The surface of gluconokinase from Pseudomonadota that this binder covered ran from a short strand into a helical stretch, mixing exposed hydrophobic side chains with acidic groups and a pair of arginines. The binder was an 83-residue minibinder. Every structure and effect described here came from computation, not measurement.

Target sequence: MAKALQLIVMGVSGCGKSTVAEALAKHFGYPYLEGDSYHSIANIDKMRRGQPLNDDDRQGWLETLNSLLKKQTGGVVLSCSALKPLYRTILCDGISNPVFVYLKGDFDTILTRLQTREGHFFQGQAMLQSQFDTLIEPTGNNVITVDIRLSISEIVTQVAKELSKR

Starting binder sequence: SERRRRAAELVEKLAEKSPEAKEEVQALLDEAFDKAAEKQEENGGELAAEQVLRKAAIRIMDVLGEKIGDGEDKTAIAKVLVQ

Co-folded model of the target and the binder:
Amino acid sequence: MAKALQLIVMGVSGCGKSTVAEALAKHFGYPYLEGDSYHSIANIDKMRRGQPLNDDDRQGWLETLNSLLKKQTGGVVLSCSALKPLYRTILCDGISNPVFVYLKGDFDTILTRLQTREGHFFQGQAMLQSQFDTLIEPTGNNVITVDIRLSISEIVTQVAKELSKR
Amino acid sequence: SERRRRAAELVEKLAEKSPEAKEEVQALLDEAFDKAAEKQEENGGELAAEQVLRKAAIRIMDVLGEKIGDGEDKTAIAKVLVQ
Repeated sequence: MAKALQLIVMGVSGCGKSTVAEALAKHFGYPYLEGDSYHSIANIDKMRRGQPLNDDDRQGWLETLNSLLKKQTGGVVLSCSALKPLYRTILCDGISNPVFVYLKGDFDTILTRLQTREGHFFQGQAMLQSQFDTLIEPTGNNVITVDIRLSISEIVTQVAKELSKR
Repeated sequence: SERRRRAAELVEKLAEKSPEAKEEVQALLDEAFDKAAEKQEENGGELAAEQVLRKAAIRIMDVLGEKIGDGEDKTAIAKVLVQ
């Protein structure tokens, strides 16, 4: 019997985290946790006003996500940007089978997708650059890196194959 | 449900500040609670139902911030949904 896994789908804004995470959850029969849904009201209010969250703001949110992951002993898929090693460490504290699914794409590929979605008035280039500047790419045996140019079904197939080797 | 009742009480108070905001928030609440009830009937549905209400809280805060500005009124309904 395959071990129950805690899959964390990560990457910059616009890389397809929620879509891939939902597809993986469906594939494995796991519940899906949308990480952005668990921000405190204070964090939501701050982001609505256009103010960036600092690491202290994220700490409580990431601890909430860690607690939810621990409760899902039968497996789970979480979507969370998880751009810094500190964030990944908080998410995985006390988790027995964490696997990061890193959705990797270059800046131009993701910018083009965001511009197509938002139309000709898209001006989020600075926001995307800031996320790439923040990103420290994950490494290690618990990371599956996938190319975002693959179709959703190709990504799910690749992740499932990589997980079966482990 | 108790959360739906408490949210409805707070929505009625919005009419004093903005009848337009009351109408829009009421529609978001009705949609969210109906959808959450549907999710509750599915296997694993309690988690999915909670996520529906949390997404609605975010949307309601956007609407109220836009229509009535900053203040405790905009967060009160959201806090009921995410308790």

At the outset, the binder's third helix lay across the site, with L47, Q51 and K55 by the target's strand (Y32 to E34), R54 against target S37 and Y38, and I58 and M61 against target I44. The fourth helix covered target I41, and the connecting loop approached target D45. Each candidate was made from, and compared with, the best design so far, called the working design.

The first candidate carried L47M+A78G, and its predicted hold on the target was looser than the starting design's. Binder L47 had rested on target L33, while A78, in the fourth helix, had grazed target I41. Methionine is more flexible than leucine and glycine tends to destabilize helices, so either could have hurt, but the candidate could not be placed reliably enough to tell.

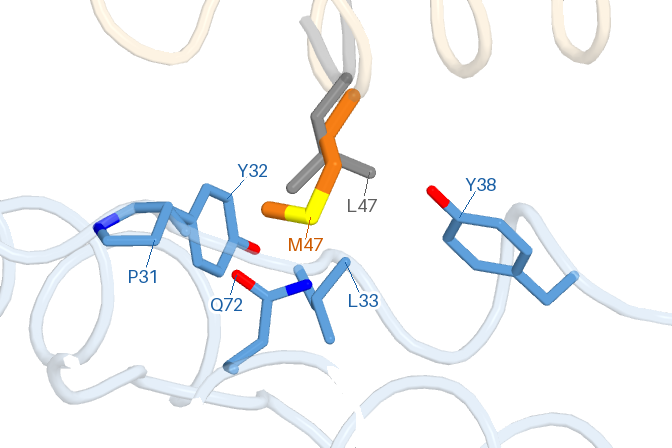
L47M is shown near target Y32, L33 and Y38, with the old side chain in gray, the new one in orange and target residues in blue. These views use one predicted model apiece and draw its polar contacts as dashes; a bond that most other predictions lack is treated as absent in the text.

For E50Q+R54Q+D70T, the computed effect on binding was strongly unfavorable. Binder E50 had made no lasting contact, R54 had lain against target S37 and Y38, and D70 had sat in the loop near the similarly charged target D45. Losing the arginine's long packing surface was a plausible cost, although no dependable bound arrangement emerged to confirm it.

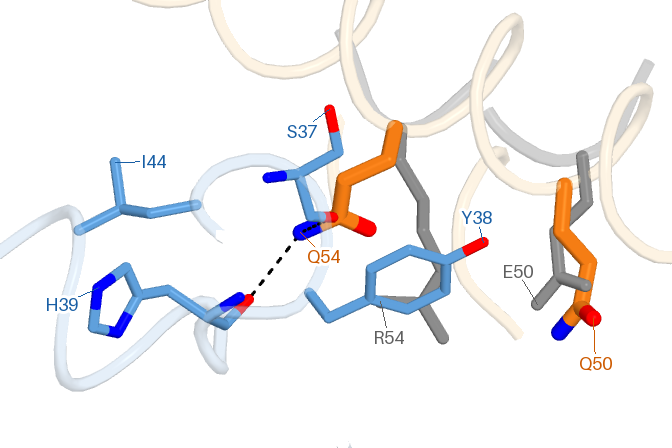
R54Q and E50Q are shown with target S37, Y38, H39 and I44.

The predicted affinity of D62F+K74M came out far ahead. In the third helix, binder D62 had only brushed target R48, whereas phenylalanine packed against it. In the fourth, K74 had formed a salt bridge with target D45 but held its positive charge near target R48 and R49. Methionine gave up that bridge and lay against R48, while binder D70 gained a salt bridge to target R49. Covering the arginine and removing repulsion probably both helped, and the pair entered the working design.

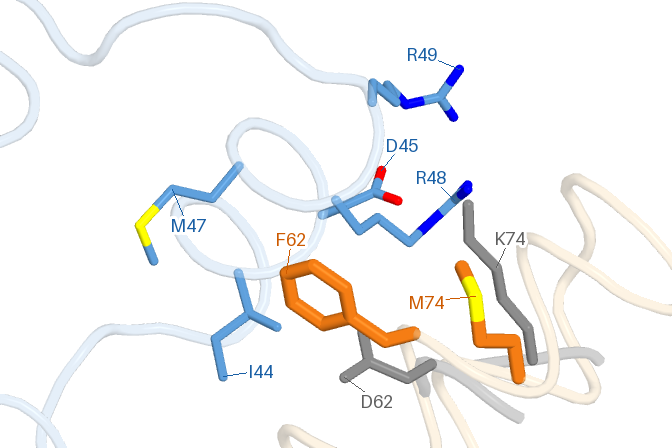
K74M and D62F are shown with target D45, M47, R48 and R49.

I58M made the modelled binding stronger. This third-helix position touched target I44 both before and after, but binder F62 now also reached target M47, and binder Q51 settled against target S37. The longer, unbranched side chain may have let the helix seat more closely. M58 was carried forward.

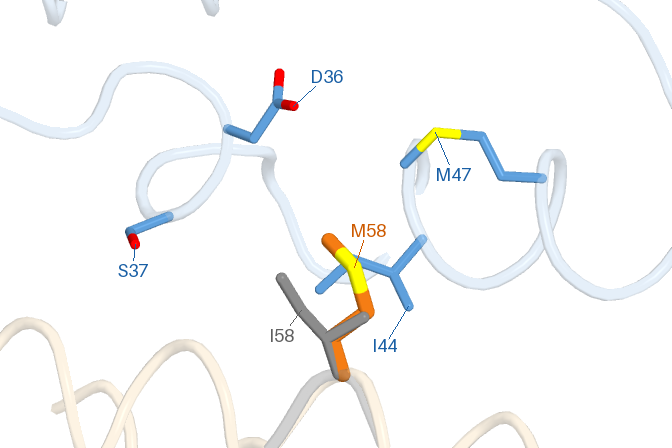
I58M is shown among target D36, S37, I44 and M47.

The L47T candidate was predicted to bind less strongly than the working design. Where leucine had packed against target L33, threonine merely skimmed Y32, L33 and Y38, and binder Q51 lost its hydrogen bond to the backbone of target Y32. A small polar residue apparently could not fill the space or steady its neighbor one helical turn away.

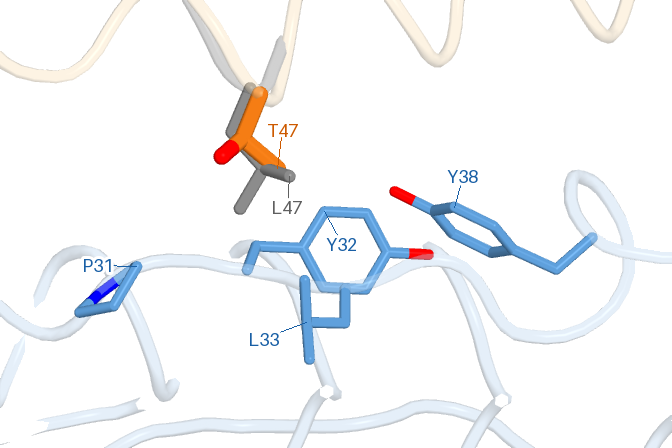
L47T is shown beside target P31, Y32, L33 and Y38.

With F62I+K79V applied, binding was expected to be reduced. Binder F62 had covered target M47 and R48, but isoleucine scarcely reached R48. Binder position 79 stayed at the fringe of target I41, and binder M58 gained contact with target S37. The lost ring seemed the likelier cause, though the mutations were not separated.

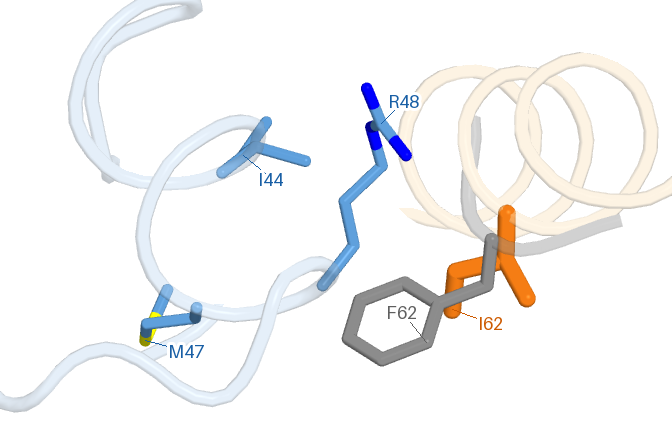
F62I is shown with target I44, M47 and R48.

Judged against the working design, L47Y+R54H+A78M had a far looser predicted hold. The original binder residues had met target L33, met S37 and Y38, and lightly touched I41, respectively. Bulkier groups at 47 and 78 might have crowded the interface, and histidine lacks arginine's reach, but without a trustworthy model of the complex the cause remained open.

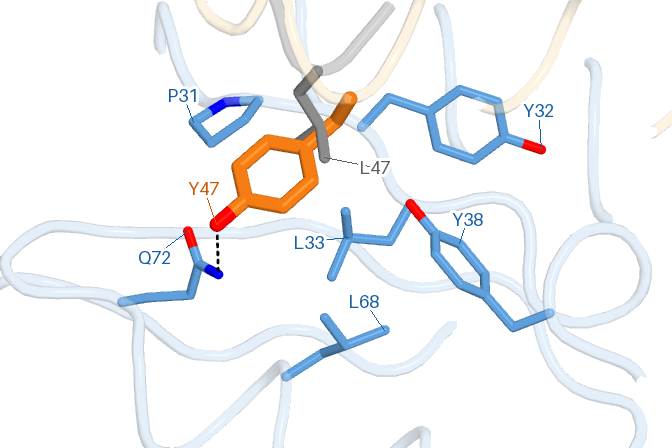
L47Y is shown with target residues including Y32, L33, Y38 and L68.

The computed effect of Q51N was strongly unfavorable. Binder Q51 had hydrogen-bonded to the backbone of target Y32 and E34 and to Y38, while nestling against L33, S37 and Y38. Asparagine, one carbon shorter, kept the backbone bonds but lost the bond to Y38 and packed only against E34. An amide alone thus seemed insufficient without the length to engage the tyrosine too.

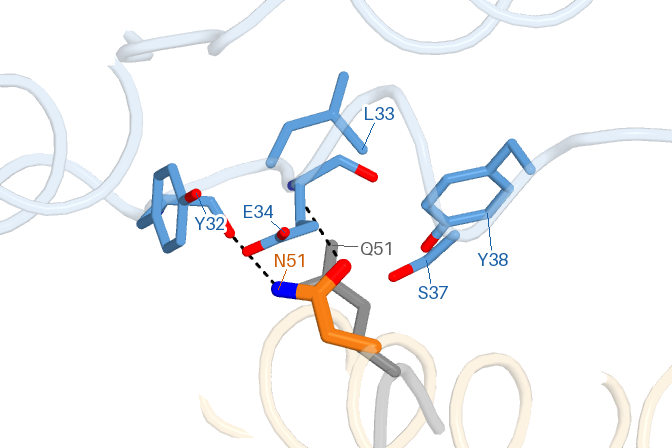
Q51N is shown with target Y32, L33, E34, S37 and Y38.

M61Q came out far behind in predicted affinity. From the third helix, methionine had spanned target I41, I44 and D45. Glutamine retained I44 and hydrogen-bonded to D45, but it left I41, and binder M74 came away from target R48. An exposed hydrogen bond competes with water, and this one probably could not repay the lost hydrophobic contact.

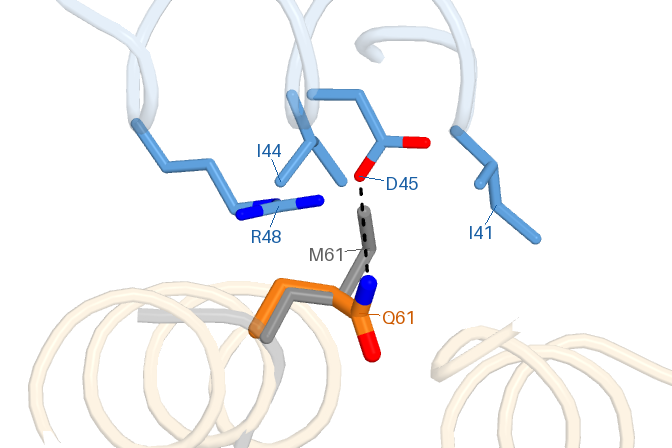
M61Q is shown with target I41, I44, D45 and R48.

Q51M+F62M+T75I made the modelled binding much weaker. Binder M51 lay along the target's strand and Y38 but made none of glutamine's hydrogen bonds. Binder M62 kept target R48 while losing M47, and I75 drew back from target I41 as binder A78 moved in. The missing hydrogen bonds were a likely cost, but all three mutations gave something up.

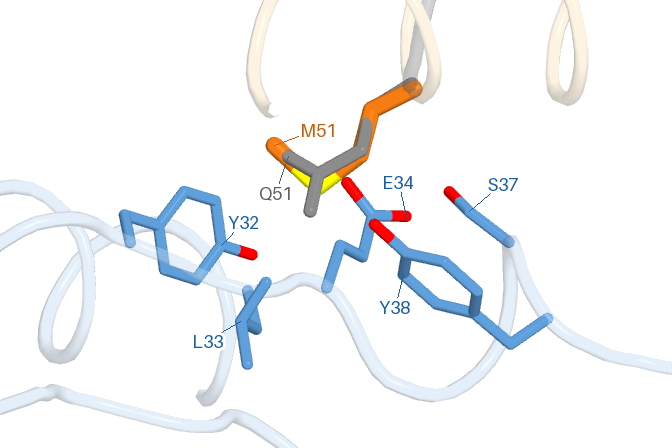
Q51M is shown against target Y32, L33, E34 and Y38.

The F62D+K79Y candidate was expected to bind less strongly. Restoring the binder's original aspartate traded packing on target M47 and R48 for a glancing contact with R48, and no salt bridge appeared despite the opposite charges. Tyrosine at binder position 79 remained as marginal to target I41 as lysine had been.

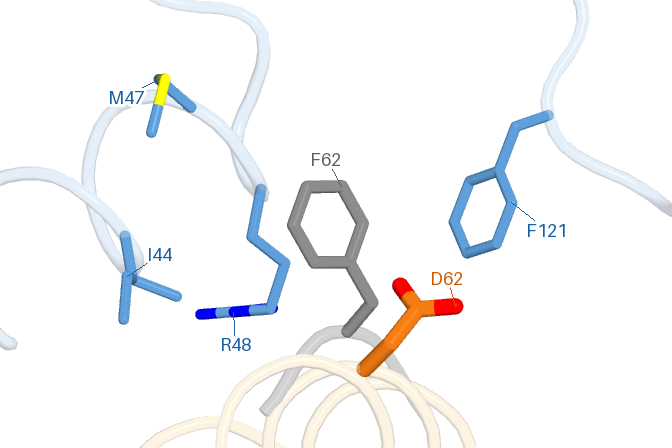
F62D is shown with target I44, M47, R48 and F121.

With K55E+M61F+F62Y applied, predicted binding was greatly reduced. Reversing the charge at binder position 55 replaced a salt bridge to target E34 with a hydrogen bond to S37. Binder F61 kept methionine's partners, while Y62 held target R48 but not M47. Binder T75 and V82 also left target I41 as A78 approached it, and binder Q51 lost target S37. Both the broken charge pair and a shift to accommodate larger side chains may have contributed.

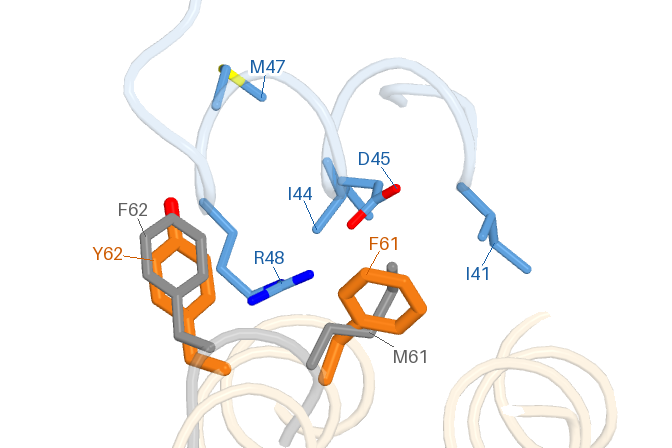
M61F and F62Y are shown with target I41, I44, D45, M47 and R48.

F62M alone gave a far looser computed hold than the working design. Methionine hardly met target R48 and no longer covered M47. This isolated the value of binder F62 and suggested that hydrophobicity was not enough there: a flat, rigid ring may fit against those two long side chains better than a flexible chain does.

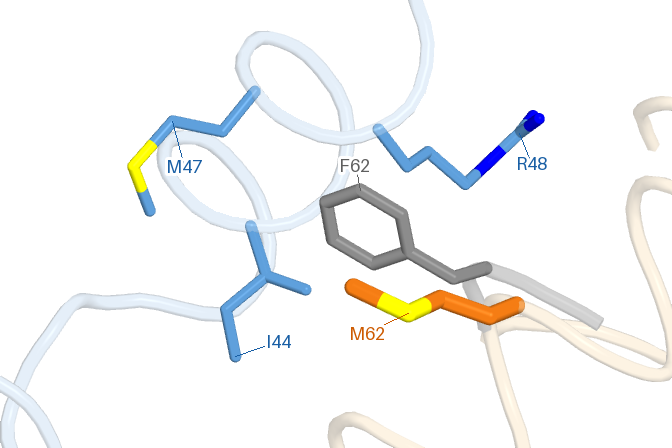
F62M is shown beside target I44, M47 and R48.

For D70N+A78M, the predicted effect was strongly unfavorable. By this stage binder D70 formed salt bridges with both target R48 and R49, whereas neutral asparagine found no stable partner. Binder M78 reached target I41 and F62 gained I44, but binder Q51, M61 and T75 lost their packing on target S37, D45 and I41, respectively. The lost charge was a likely cause, possibly compounded by bulk at 78.

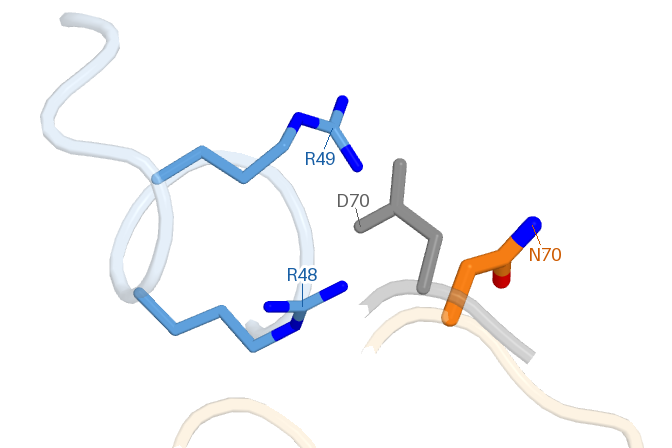
D70N is shown with target R48 and R49.

The modelled affinity of D73E+K79E+V82Q, all in the fourth helix, came out ahead. Binder Q82 preserved valine's contact with target I41 and added a hydrogen bond to the backbone of target H39. Binder E79 and A78 now also leaned on I41, while position 73 still had no consistent contact. The new bond and closer packing plausibly explained the gain, though no mutation was tested alone. All three were kept.

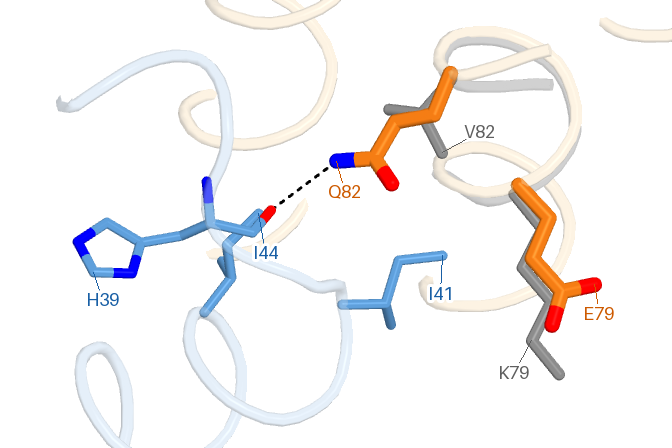
V82Q and K79E are shown with target H39, I41 and I44.

The best design overall therefore carried I58M+D62F+D73E+K74M+K79E+V82Q. It had a confidently modelled interface and was predicted to bind far better than the starting design.

Final binder sequence: SERRRRAAELVEKLAEKSPEAKEEVQALLDEAFDKAAEKQEENGGELAAEQVLRKAAMRIMFVLGEKIGDGEEMTAIAEVLQQ

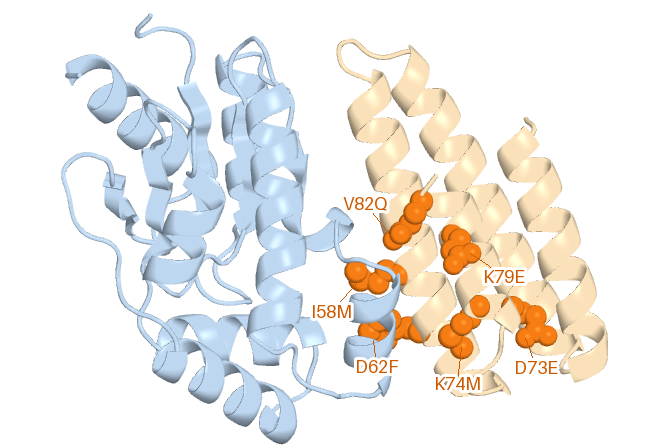
The whole final complex is shown with the target in pale blue, the binder in pale orange and side chains that differ from the start as orange spheres.

At the target's strand, the predictions favored a binder with leucine at 47 against target L33 and glutamine at 51 bonding to both the backbone and Y38. Binder R54 on target S37 and Y38, and K55 paired with target E34, also appeared worth keeping, although they were changed only in combinations. Over the helical stretch, the favored binder residues were methionines at 58 and 61 around target I44, and phenylalanine at 62 across target M47 and R48. Combined mutations further supported an acidic residue at 70 and an uncharged, hydrophobic one at 74 beside the target's arginines, plus glutamine at 82 reaching the backbone of target H39.

The predictions argued against shortening binder residues 47 or 51, making 61 polar, or replacing the phenylalanine at 62. With less certainty, they also discouraged removing the salt bridges at 55 and 70 or exchanging the alanine at 78. A new hydrogen bond accompanied a predicted gain where the existing packing survived, and a loss where packing was given up.